# Designing a minibinder for a lipoyl-binding domain-containing protein

The target is a lipoyl-binding domain-containing protein from unclassified Bacteroidota.

Target sequence: MKIDAIINKRKAEIELISKVQNHYKIKVDDKTFDFDIITIGNGSYSIIYNNNSWDLEAAKSSGFNTYTVYKFGQSFKVEIEDALSKYKKNKDLRLHDGGNNIIAPMPGKIVKVLVTEGQKVKIGDTILIISAMKMESEFKSAVDGTIKKIHAKNDDIVNGEQLLVEIEAIELVETIEK

Starting binder: SPDEPIIEVYEEEDDNGIPYYIVIITTPDGNIIVESIKNGVLFEVRMDSNDPEDRREAFEYAREAMRRQ

A model of the two together, with the target as the first chain:
Amino acid sequence: MKIDAIINKRKAEIELISKVQNHYKIKVDDKTFDFDIITIGNGSYSIIYNNNSWDLEAAKSSGFNTYTVYKFGQSFKVEIEDALSKYKKNKDLRLHDGGNNIIAPMPGKIVKVLVTEGQKVKIGDTILIISAMKMESEFKSAVDGTIKKIHAKNDDIVNGEQLLVEIEAIELVETIEK
Amino acid sequence: SPDEPIIEVYEEEDDNGIPYYIVIITTPDGNIIVESIKNGVLFEVRMDSNDPEDRREAFEYAREAMRRQ
């Protein structure tokens, strides 16, 4: 299991290699560590590494997947990213320029094109439906934008890698709050 | 809880080594939704089957669909 931890704007990739009772083998970026970790309770942990001991307290912060870790006289803000949180961020990510085109992944049939050229679309709007591999799938816009060009029609038989629809994304500007 | 959807997230790489995700959502009533997003395109296929082979085929379909986006 891999996660990313962000500590004072520095990113570290963390992977749990193995856990047997209190014995953890953890990879941090390109280094592997063997820890003995004991939960004391209420977010407190005792960690032993190379015959040294560290007492830490981790408390959940107000942000999503955010923690404050206390180590005698010091505190560290830690943000955790896992696959689900990365997927959620990607789903909310505003995109401009680049591959906003819908391309047929394999030979199939266009069931229905649900948009017209020049149509404004929002995230989640269905653009077309393709039948392939005995399944129907929806290709939806993941951006707010405008349909630039449509190369496909209802009932068309299409080949793999065939360009079907071009979407021009609207770039969202950051709103500065004062 | 048997009343909550089960969400499984798979990290994939396209032909250029760029990561993307495929998500499988199993609803409490046994429906399967396979979702992926890449390059401004959201792929979605819905199935009312809990057959493991249909689930595998829907995943492979999503992987092929997104690898070429």

All structures and binding effects here, however plausible, are computed rather than measured.

## 1. I37V and F43I

Binder Ile37 touches target Tyr87, Lys91 and Ala142, while binder Phe43, on strand 4, meets target Ser137 and Phe139. What happens when I37V and F43I shrink both?

The variant is predicted to bind much more tightly and becomes the best design so far. Val37 retains only Lys91, and Ile43 keeps both partners. Binder Arg46 gains a backbone hydrogen bond to target Glu136, suggesting that the smaller pair lets the two proteins' strands zip further together.

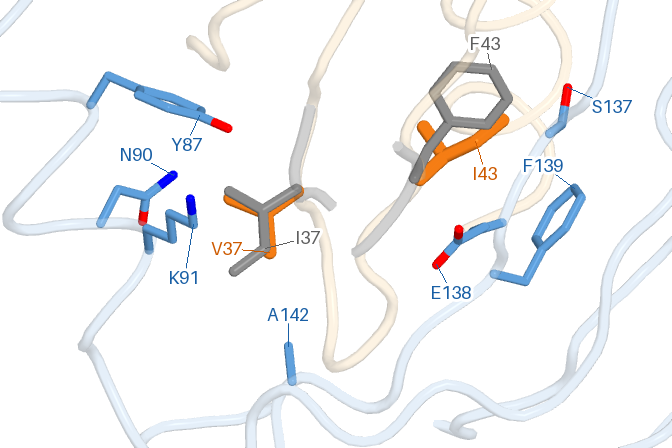
I37V and F43I, with old side chains gray, new ones orange, and target residues including Lys91 and Phe139 blue. Each close-up shows one of several predicted models, with close polar atoms joined by dashes; the text goes by what most predictions agree on, which may be fewer bonds.

## 2. V37A and Y61R

The binder's helical Tyr61 rests against target Pro105, Met106, Met135, Ser137 and Phe139. How does Y61R fare alongside V37A, which trims the valine touching target Lys91?

The pair is expected to hurt badly and is dropped. No reliable complex emerges, perhaps because arginine's charge suits this largely nonpolar patch poorly.

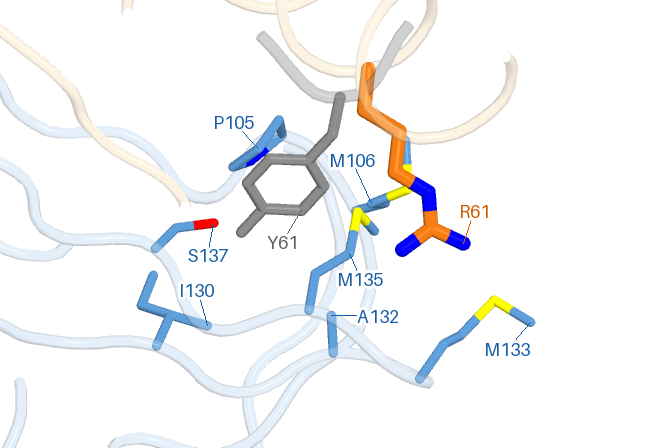
Y61R overlaid on the earlier pose, near target Pro105, Met106 and Met135.

## 3. S1G, L42E and E57L

Binder Leu42 touches target Lys91 and Lys140. The binder's helical Glu57 grazes target Met133 and Met135, and its Ser1 has no lasting partner. What do S1G, L42E and E57L do?

Predicted binding tightens, and all three carry forward. Glu42 forms a salt bridge with Lys91, while Gly1 stays free. Leu57 still only grazes the methionines but may suit them better than a charge does. No mutation can be credited alone.

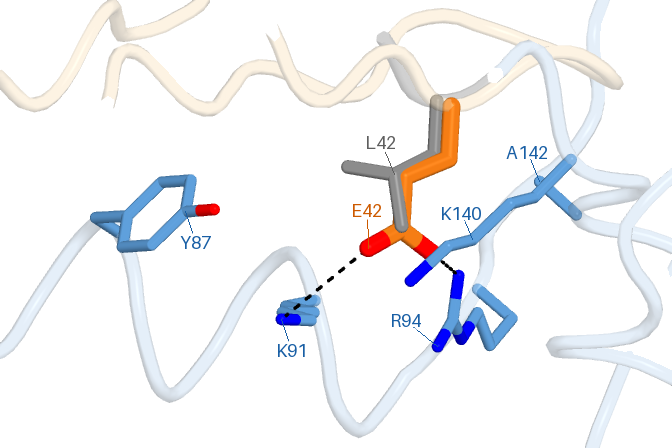
L42E beside target Lys91, Arg94 and Lys140.

## 4. P19E and Y21F

On binder strand 2, Pro19 lacks a steady partner and Tyr21 touches target Tyr87 and Asn90. Do P19E and Y21F matter?

Predicted binding is essentially unchanged, and neither is kept. Glu19 remains free, while Phe21 holds both contacts and adds target Lys86, so the hydroxyl seems dispensable.

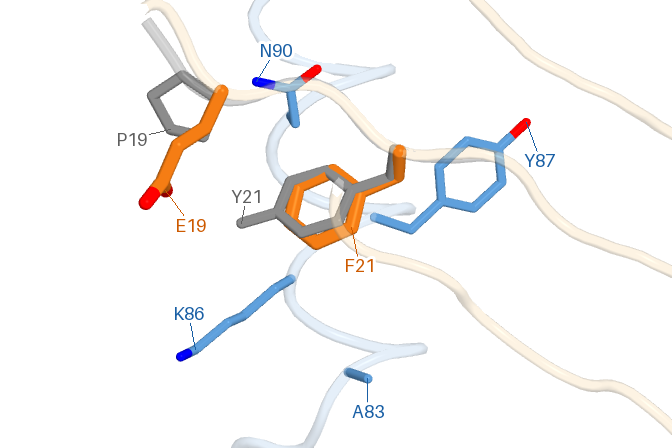
Y21F and P19E with target Lys86, Tyr87 and Asn90.

## 5. G40D and M47E

In a binder loop, Gly40 makes backbone hydrogen bonds to target Gly99 and Ala142. Binder Met47 lies against target Lys134 and Met135. What if G40D and M47E make both acidic?

Far weaker binding is predicted, with no dependable pose, and both are discarded. The loop may need glycine's flexibility, or glutamate may replace methionine's packing poorly.

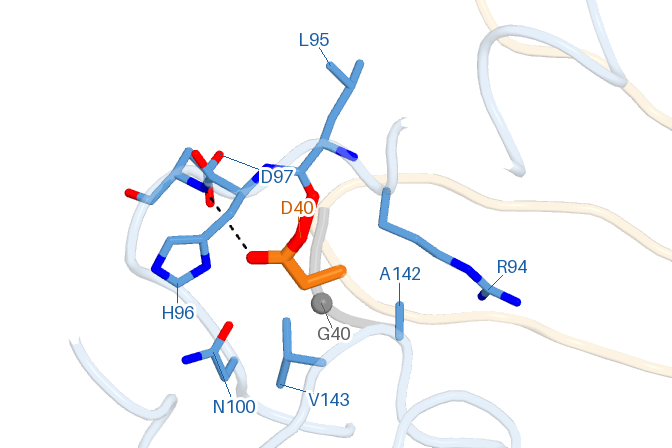
G40D near target Arg94, Asp97 and Ala142.

## 6. I32L and R68Q

The binder's helical Arg68 touches target Ile103 and forms a salt bridge with target Glu161; binder Ile32 has no steady contact. Where do I32L and R68Q lead?

They are expected to help, giving a new best design so far. Gln68 keeps only Ile103, Leu32 stays free, and binder Glu64 now lies near the like-charged Glu161. These contacts do not explain the gain.

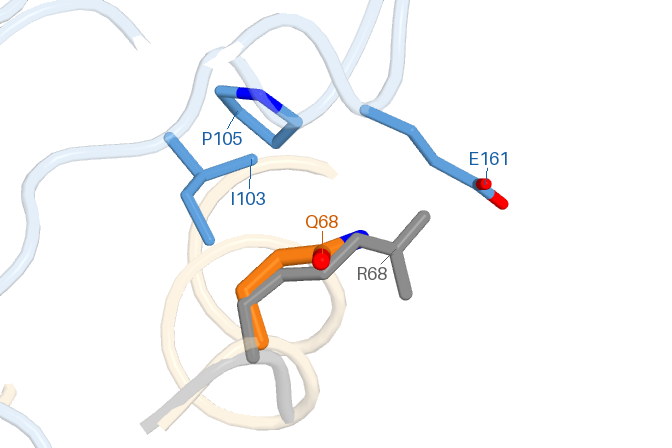
R68Q with target Ile103, Pro105 and Glu161.

## 7. S36I, M47V and D54A

Binder Ser36 brushes target Tyr87. Binder Met47 and Asp54 both touch target Lys134, the aspartate through a salt bridge. What follows from S36I, M47V and D54A?

This variant is predicted to bind much more weakly and is set aside. None of the new side chains holds a contact, so releasing Lys134 plausibly contributes.

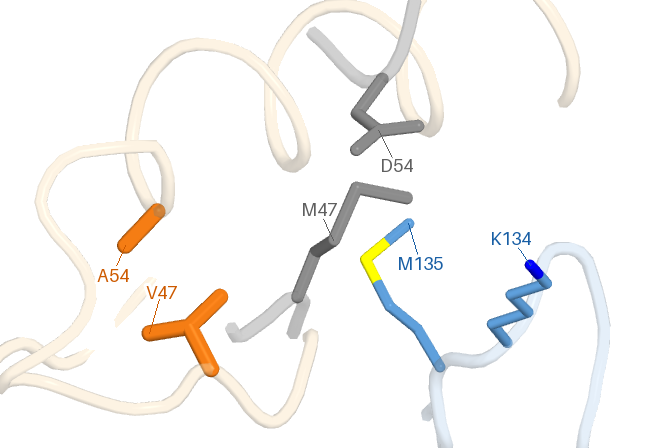
M47V and D54A beside target Lys134 and Met135.

## 8. V41Q, L57F and A65I

Binder Val41 meets target Ile102. On the binder's helix, Leu57 touches target Met133 and Met135, and Ala65 touches target Pro105 and Phe139. How are the larger V41Q, L57F and A65I received?

Predicted binding falls steeply, and none is retained. Without a trustworthy pose, crowding or a polar group against Ile102 can only be suspected.

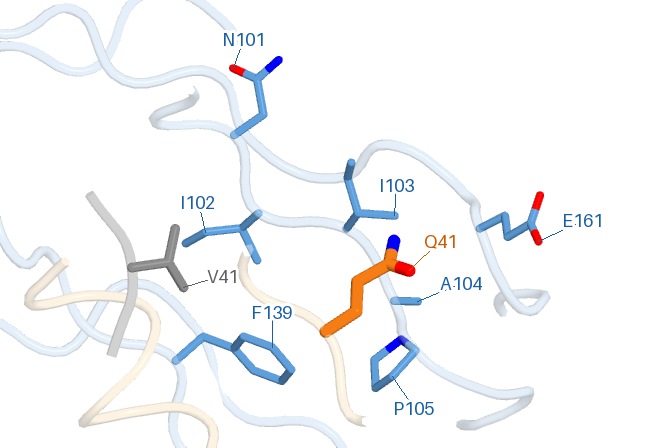
V41Q superimposed on the earlier pose, near target Ile102 and Phe139.

## 9. V9I, E35F and E42L

Binder Val9 touches target Ala83 and Leu84. Binder Glu35 hydrogen-bonds to target Tyr87 and pairs with target Lys91, while binder Glu42 bridges to target Lys91 and Arg94. What comes of V9I, E35F and E42L?

They are expected to hurt and are not kept. Ile9 and Phe35 lose their contacts, Leu42 keeps only target Lys140, and neighboring packing on Tyr87 disappears. The binder's sheet apparently loosens from this target helix.

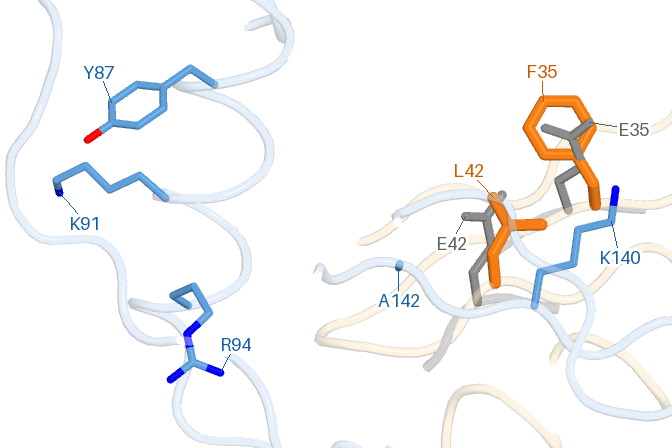
E42L and E35F with target Tyr87, Lys91 and Arg94.

## 10. V23I, E35M and E64M

Binder Val23 and Glu35 share target Tyr87, while binder Glu64 touches target Pro105 near target Glu161. What is the effect of V23I, E35M and E64M?

Modelled binding is far weaker, so all are dropped. Ile23 keeps Tyr87 and Met64 adds target Met106, but Met35 loses the hydrogen bond and the bridge to target Lys91. As in the previous variant, removing Glu35 is a likely cost.

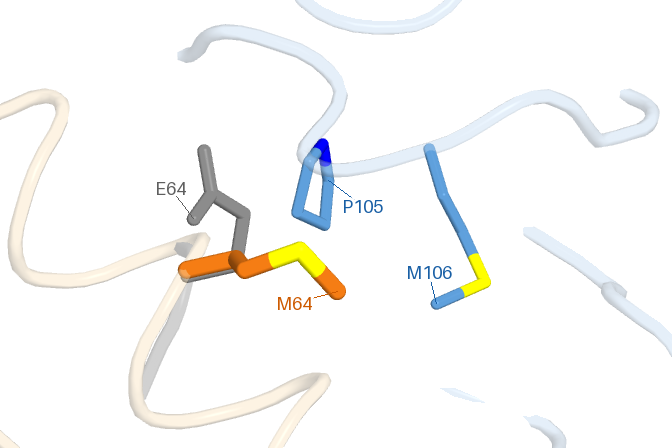
E64M beside target Pro105 and Met106.

## 11. I43V and Y61V

Binder Ile43 and Tyr61 both touch target Ser137 and Phe139. What if I43V and Y61V shorten them?

The pair is expected to hurt greatly and is left behind. Val43 keeps only Phe139, and Val61 reaches just target Met106 and Met133, probably leaving the patch underfilled.

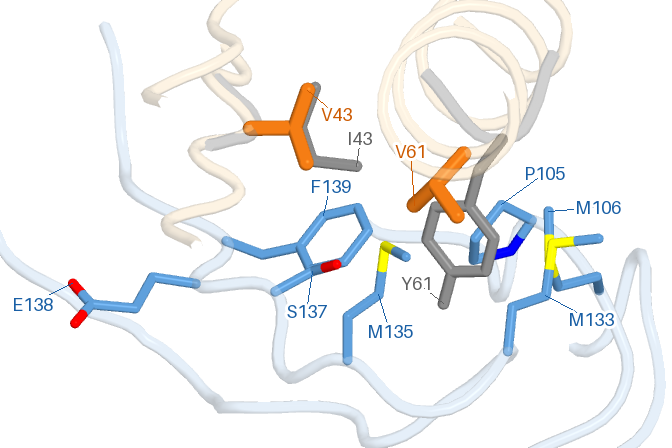
Y61V and I43V with target Met106, Ser137 and Phe139.

## 12. E42A and L57V

Binder Glu42 pairs with target Lys91 and Arg94, and binder Leu57 touches target Met133 and Met135. How do E42A and L57V compare?

Predicted binding holds about level, and the best design so far stands. Val57 keeps both methionines. Ala42 retains the backbone bond to target Lys140 but loses the salt bridges, which therefore seem inessential.

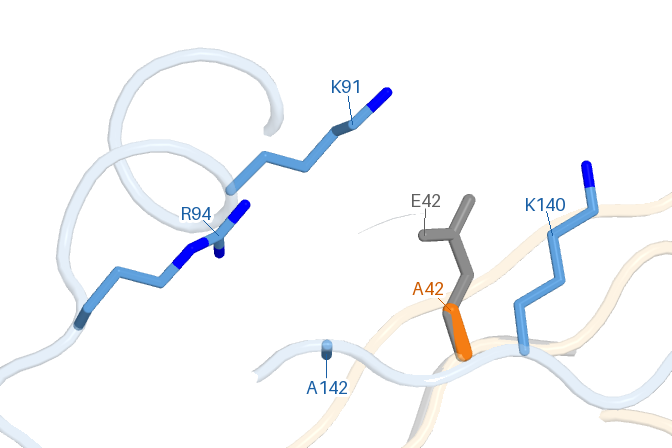
E42A near target Lys91, Arg94 and Lys140.

## 13. A58Q and Y61F

Binder Ala58 skims target Met135, part of the patch under binder Tyr61. What do A58Q and Y61F bring?

Much weaker binding is predicted, and neither stays. Gln58 now presses on Met135, and Phe61 adds target Ala132 and Met133, yet the binder's loop loses target Gly98 and Gly99. Added bulk at position 58 may shift the binder, though the missing hydroxyl could also matter.

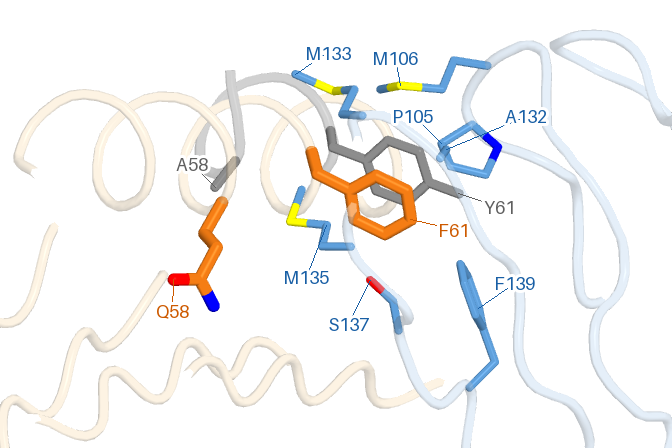
Y61F and A58Q with target Ala132, Met133 and Met135.

## 14. I43Y and E44S

Binder Ile43 sits against target Ser137 and Phe139, while binder Glu44 pairs with target Lys140 near the acidic target Glu138. Which way do I43Y and E44S move binding?

The prediction is sharply weaker, and both are rejected. Tyr43 gains a hydrogen bond to Ser137, while Ser44 keeps the backbone bond to Glu138 but loses the salt bridge. That loss or the bulky ring may be responsible.

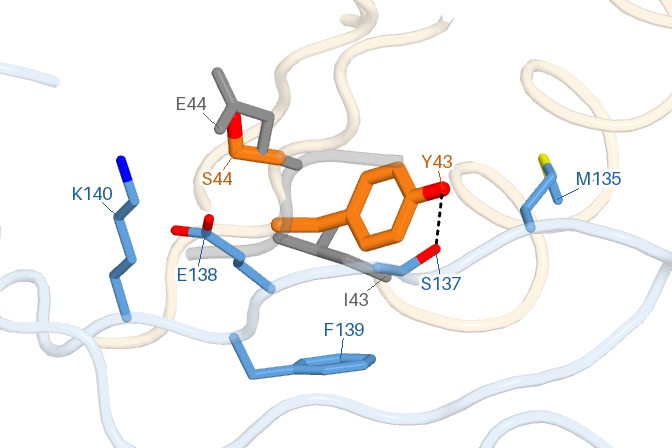
I43Y and E44S beside target Ser137, Glu138 and Lys140.

## 15. V45R and A58L

Binder Val45 rests on target Met135, which binder Ala58 just reaches. What happens with V45R and A58L?

They are expected to hurt severely and are not adopted. No convincing complex forms, possibly because there is little room for bulk or charge around Met135.

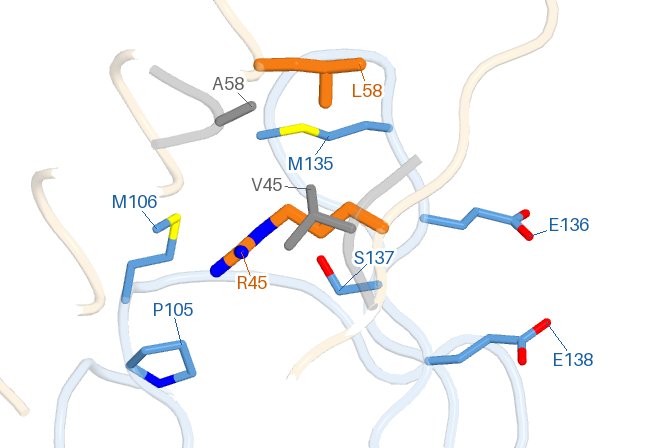
V45R and A58L near target Met135 and Ser137.

## What this target wants from a binder

Variant 6 is the best overall, predicted to bind much more tightly than the start. It carries S1G, I32L, I37V, L42E, F43I, E57L and R68Q.

Final binder: GPDEPIIEVYEEEDDNGIPYYIVIITTPDGNLIVESVKNGVEIEVRMDSNDPEDRRLAFEYAREAMRQQ

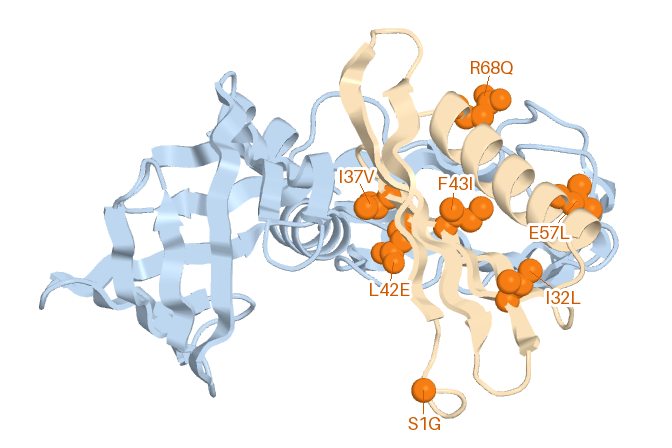
The final complex, with the target pale blue, the binder pale orange and mutated side chains as orange spheres.

The predictions favor a binder strand whose backbone at positions 42, 44 and 46 pairs with target Lys140, Glu138 and Glu136, preceded by glycine at 40. Against the nonpolar surface around target Met135 and Phe139, they favor binder Ile43 and Tyr61, leucine or valine at 57, valines at 41 and 45, and alanines at 58 and 65.

Binder Glu35 and Val37 appear to suit target Lys91, binder Glu44 suits target Lys140, and binder Met47 and Asp54 suit target Lys134. Salt bridges from binder positions 42 and 68 look optional.

Because mutations came in groups, these preferences are inferences. Together, the predictions argue against charging, crowding or underfilling the nonpolar patch, and against trading binder Glu35 for a hydrophobic residue.